The target is a transposase IS200-like domain-containing protein from Cyanophyceae.

Target sequence: MQKPKLKIFQRRLPHWELDGAVYFITFNTWEKLELSLEAREIVFNSCLFFDKNRYRIFVLVVMTNHVHLLIQPLLKSENEFWSLSNIMKSIKGYSAKQIPKVMKHLGTVWQDERYDRIIRNDEEFQQYWEYLRQNPVKAGLSSSPENYPFFWQLPE

Starting nanobody binder, numbered sequentially along the chain: QVQLQESGGGLVQAGGSLRLSCKASGISSNFQNNTWYRQAPGKERELVALINYYGQSTTVDSVKGRFTISRDNVQNTVYLEMNNLKPEDTAVYYCNAFSSSERDYYWGQGTQVTVSS

Every structure and binding outcome here is a computed prediction, not a measurement.

Trial 1. The binder's Y54, in CDR2, lies against target W152 and hydrogen-bonds to the Q153 backbone, while its N96, in CDR3, has no stable contact. Are Y54->A and N96->Y together expected to increase affinity?

Prediction: Yes, a large increase is expected, and this becomes the working design. A54 loses its hold, but Y96 settles against helical target residue E41, and binder T35, Y37 and Y105 gain packing. The new ring may fill a gap, though neither substitution can be credited alone.

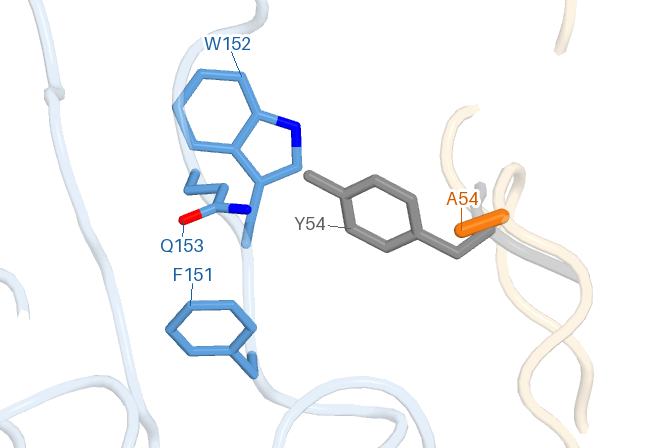
Y54->A beside target F151, W152 and Q153, with the old side chain gray, the new one orange and target residues blue. These views use one predicted model apiece and draw its polar contacts as dashes; the text counts only contacts that most of the models share.

Trial 2. The binder's Y96 now rests on target E41. Does the Y96->R variant outperform the working design?

Prediction: No, it underperforms. R96 forms a salt bridge with E41, but binder T35 and Y105 lose packing. An exposed charge pair probably cannot make up for the ring's support.

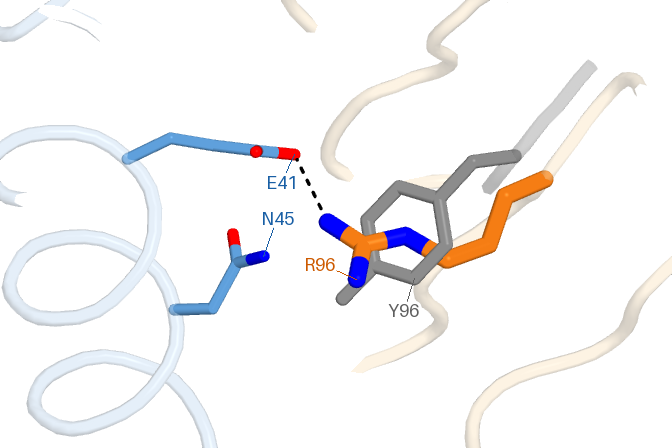
Y96->R beside target E41 and N45.

Trial 3. Binder Y96 contacts target E41, and Y105, also in CDR3, contacts N45 and F49. What is the effect of Y96->D with Y105->F on binding?

Prediction: Strongly negative. No reliable bound arrangement emerges. Repulsion between aspartate and E41 is plausible but unconfirmed.

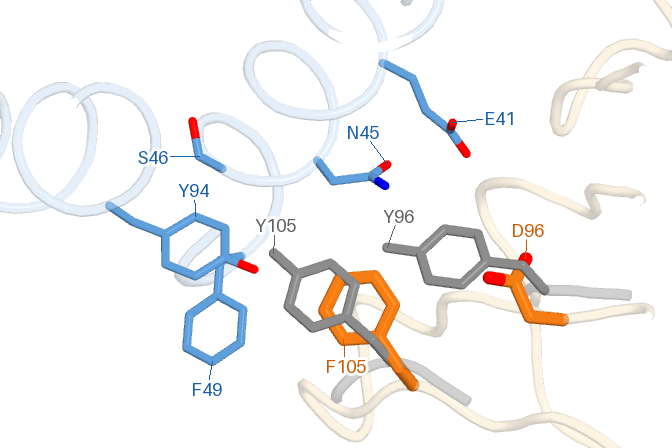
Y96->D and Y105->F with target E41, N45 and F49.

Trial 4. Near Y96 and its partner E41, the binder's F98 covers target N45, L48 and F49. Would Y96->W with F98->H be considered affinity-maturing?

Prediction: No, it erodes affinity severely. The complex is too uncertain to show contacts, and either added bulk at 96 or polarity at 98 could be responsible.

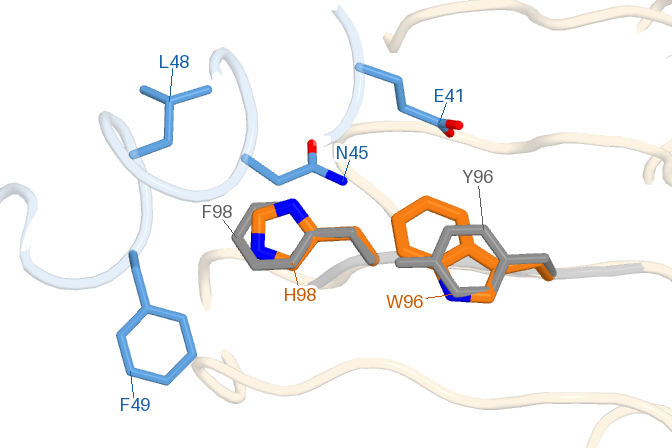
Y96->W and F98->H, laid onto the earlier design's pose, with target E41, N45, L48 and F49.

Trial 5. The binder's N33, in CDR1, hydrogen-bonds to target N45. Is N33->M expected to increase affinity?

Prediction: Yes, an increase is expected, and M33 joins the working design. Methionine reaches target F44 and F150, while binder L50 gains contact with P149. Covering these nonpolar rings likely outweighs the lost hydrogen bond.

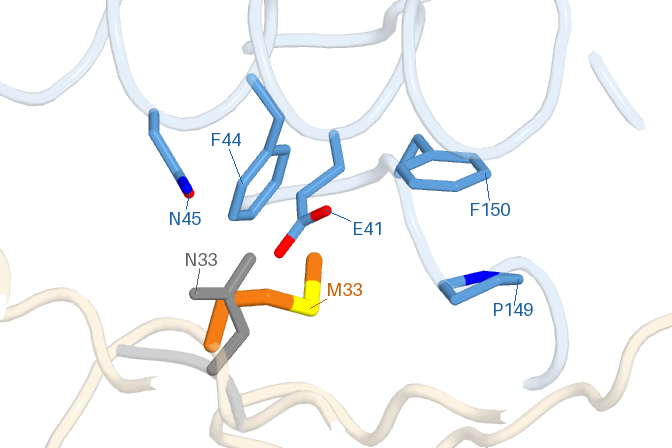
N33->M among target F44, N45, P149 and F150.

Trial 6. Binder Y96 sits on target E41, while D104 in CDR3 only grazes F49. Does the variant with Y96->H and D104->E outperform the working design?

Prediction: No, they perform alike, so the working design stands. H96 only brushes E41, and E104 remains peripheral. A smaller ring seems tolerable at 96.

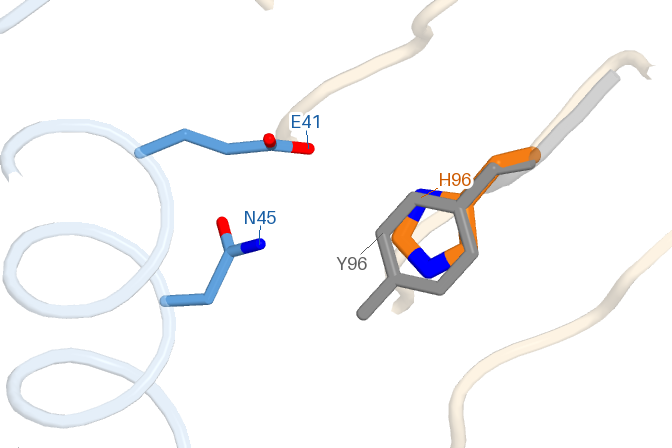
Y96->H beside target E41 and N45.

Trial 7. The binder's Y96 leans on target E41, and its Y105 on N45 and F49. What is the effect of Y96->F with Y105->I?

Prediction: Neutral. F96 preserves the E41 contact, while I105 makes no lasting one. The ring at 105 appears dispensable in this combination.

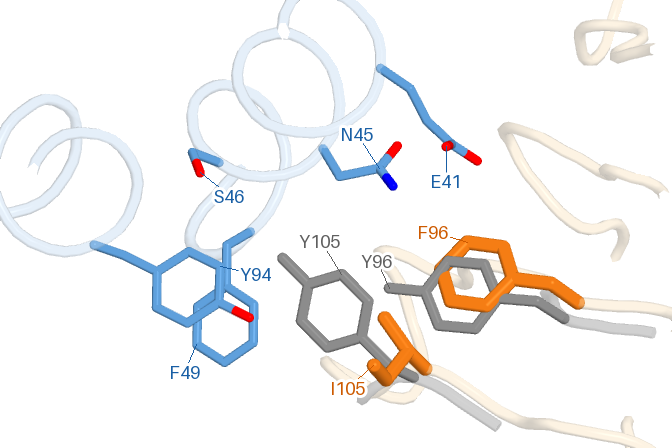
Y96->F and Y105->I with target E41, N45 and F49.

Trial 8. The binder's S57, in CDR2, has no consistent target contact. Would S57->A be considered affinity-maturing?

Prediction: No, affinity stays flat. A57 skims target N147 and P149, probably too lightly to matter.

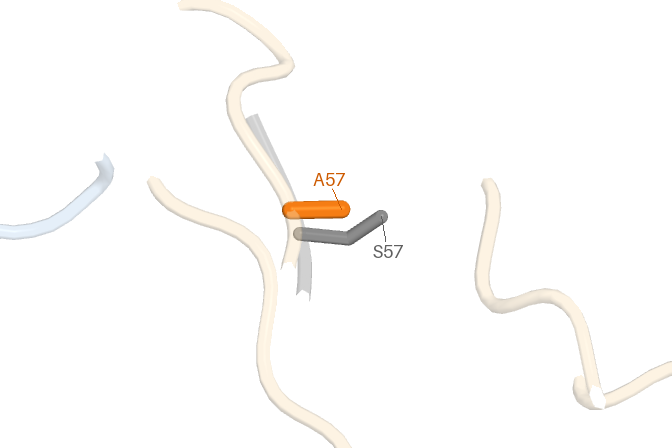
S57->A, with no target residue close enough to draw.

Trial 9. In the working design, CDR2 residue Y53 lies against target W152 and hydrogen-bonds to the Q153 backbone. Is Y53->R expected to increase affinity?

Prediction: No; no change is expected. R53 loses both contacts, while binder L50 gains one with target E41. Either that compensates or this strand contributes little.

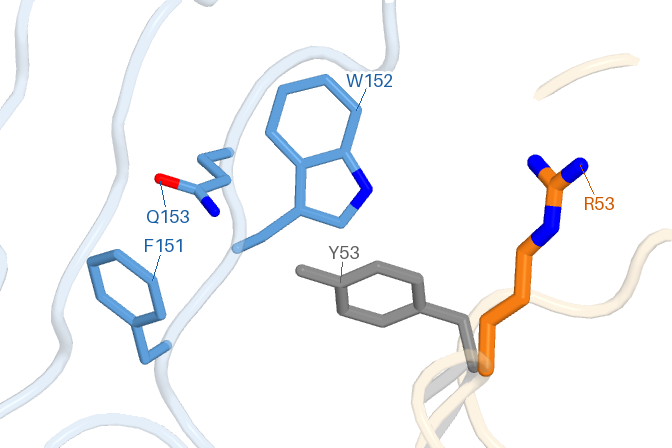
Y53->R beside target F151, W152 and Q153.

Trial 10. The binder's T58, in CDR2, touches target L37. Does the T58->K variant outperform the working design?

Prediction: No, they perform alike. Lysine keeps the contact, presumably through its hydrocarbon stem. Binder L47 and L50 also gain packing, and the contacts do not explain why this brings no benefit.

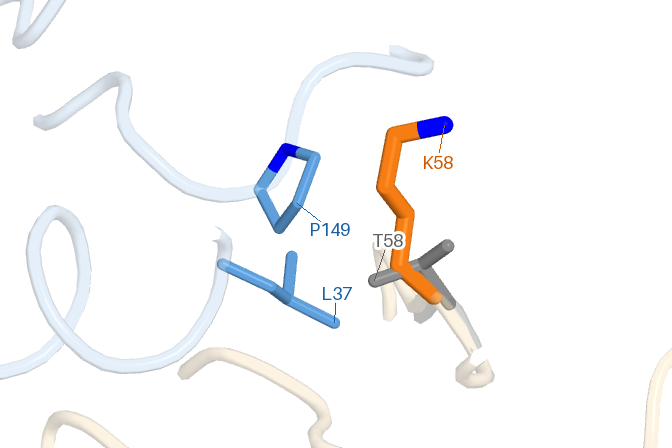
T58->K beside target L37 and P149.

Trial 11. Binder Y105 rests against target N45 and F49. What is the effect of Y105->F alone?

Prediction: Neutral. Phenylalanine keeps both contacts, so the hydroxyl seems unnecessary. This points to Y96->D as the likelier problem in trial 3, although that design lacked M33.

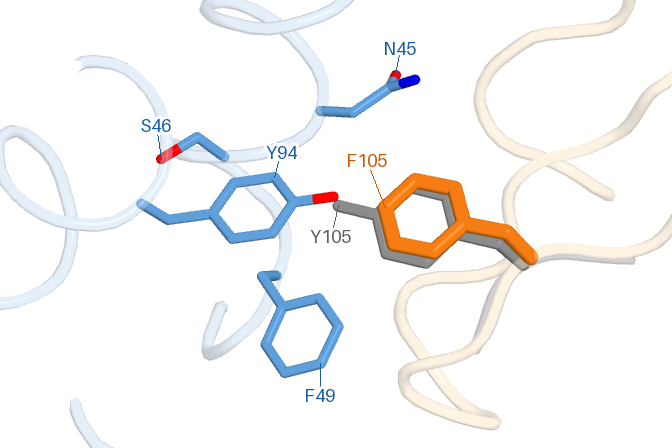
Y105->F beside target N45, S46 and F49.

Trial 12. Binder Y96 meets target E41, and F98 spans N45, L48 and F49. Would Y96->K with F98->L be considered affinity-maturing?

Prediction: No, it erodes affinity sharply. K96 forms a salt bridge with E41, but L98 retains only N45, and binder S100 loses L48. Lost nonpolar packing is a likely cause, though the substitutions cannot be separated.

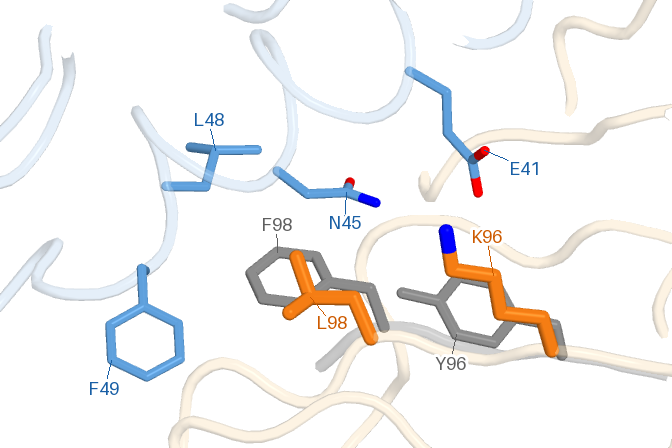
Y96->K and F98->L with target E41, N45, L48 and F49.

Trial 13. Binder Y96 still lies on target E41. Is Y96->F alone expected to increase affinity?

Prediction: No; no change is expected. F96 makes the same contact, suggesting that the ring matters more than its hydroxyl.

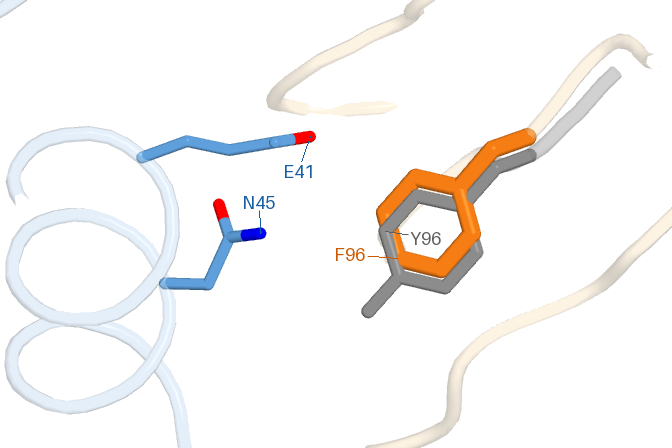
Y96->F beside target E41 and N45.

Trial 14. The binder's F98 fits against target N45, L48 and F49. Does the F98->Y variant outperform the working design?

Prediction: No, it underperforms. Y98 keeps those partners and adds a hydrogen bond to the F49 backbone, so the contacts do not explain the loss. Crowding or partial burial of the hydroxyl may be costly.

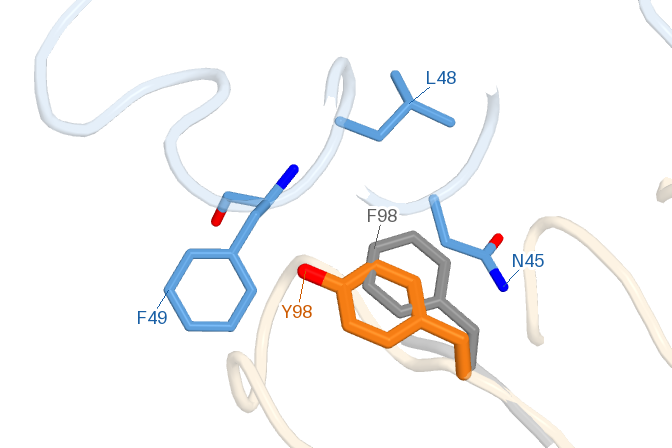
F98->Y beside target N45, L48 and F49.

Trial 15. Binder F98 remains against target N45, L48 and F49. What is the effect of F98->W on binding?

Prediction: Strongly negative. W98 touches N45 and F49 but loses L48. Given the tyrosine result, this site appears closely sized for phenylalanine.

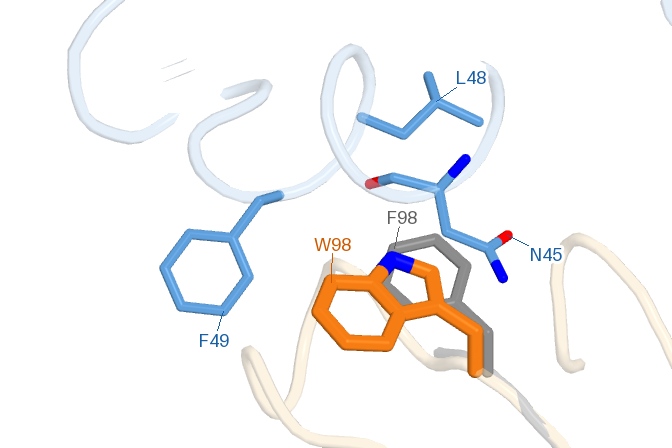
F98->W beside target N45, L48 and F49.

Trial 16. The binder's R103, in CDR3, runs along target F49, F50 and N53. Would R103->L be considered affinity-maturing?

Prediction: No, it erodes affinity. L103 keeps both phenylalanines but misses N53, and binder S100 loses target L48. Arginine's length and polar tip probably suit this partly aromatic, partly polar surface better.

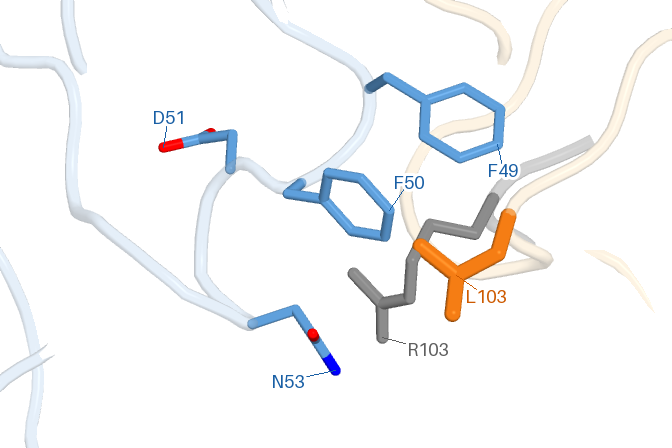
R103->L beside target F49, F50, D51 and N53.

Trial 17. The binder's Q56, in CDR2, contacts target E146 through P149 and hydrogen-bonds to the E146 backbone. Is Q56->G expected to increase affinity?

Prediction: Yes, an increase is expected, and G56 enters the working design. Binder G56 and S57 form backbone-to-backbone hydrogen bonds with target E146 and N147, respectively, and binder L50 gains contact with E41. Removing the side chain likely lets the main chains draw closer.

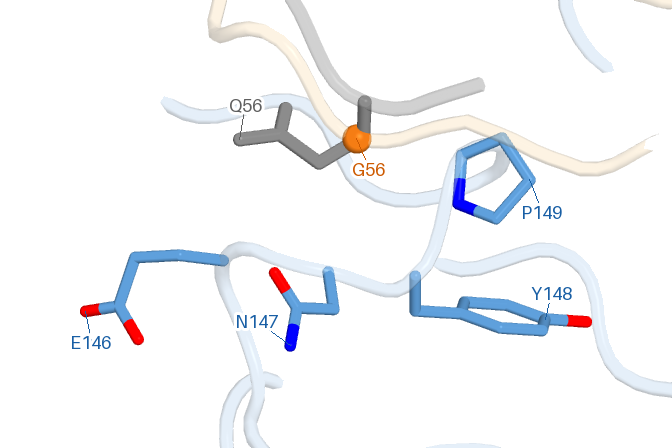
Q56->G beside target E146, N147, Y148 and P149.

Trial 18. Binder D104 makes only glancing contact with target F49. Does the D104->N variant outperform the working design?

Prediction: No, they perform alike. N104 is equally peripheral, so the charge here seems unimportant.

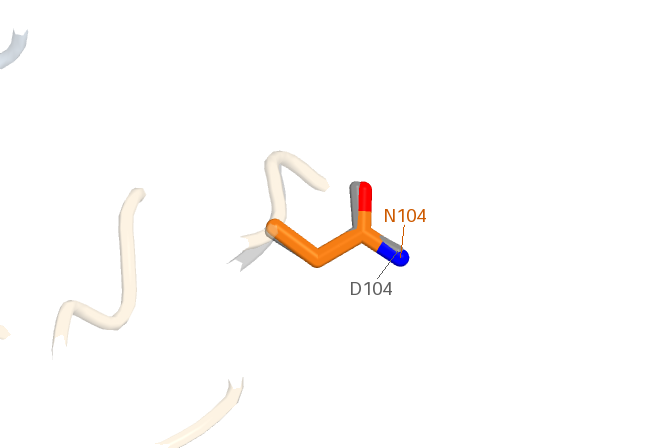
D104->N, with no target residue close enough to draw.

The best design overall comes from trial 17 and carries N33->M, Y54->A, Q56->G and N96->Y. It is predicted to bind far better than the start, with a confidently modelled interface.

Final sequence: QVQLQESGGGLVQAGGSLRLSCKASGISSNFQMNTWYRQAPGKERELVALINYAGGSTTVDSVKGRFTISRDNVQNTVYLEMNNLKPEDTAVYYCYAFSSSERDYYWGQGTQVTVSS

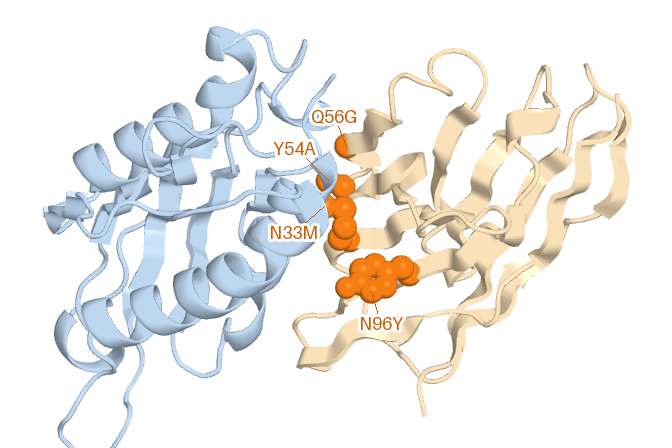
The final complex, with the target pale blue, the binder pale orange and the changed side chains as orange spheres.

The predictions favor a binder that covers the target's helical face from L37 to F50 and follows its E146 to Q153 segment. On the helix, they favor phenylalanine at binder position 98 against N45, L48 and F49, and a long, polar-tipped arginine at 103 reaching F49, F50 and N53. Position 96, near target E41, suits a modest ring such as tyrosine or phenylalanine, although Y96 is not among the final model's steady contacts.

Between the two target segments, a flexible nonpolar methionine at binder position 33 suits F44 and F150. Glycine at 56 favors backbone pairing with target E146 and N147, alongside binder N52's hydrogen bonds to the backbone of Y148, P149 and F151. Binder positions 53, 57, 58, 104 and 105 tolerate the substitutions tried without a predicted gain.

The predictions argue against charge at binder position 96, enlarging or adding polarity to the ring at 98, and shortening 103 to leucine. An added salt bridge or hydrogen bond is not enough here, since close nonpolar packing and backbone fit appear to count for more.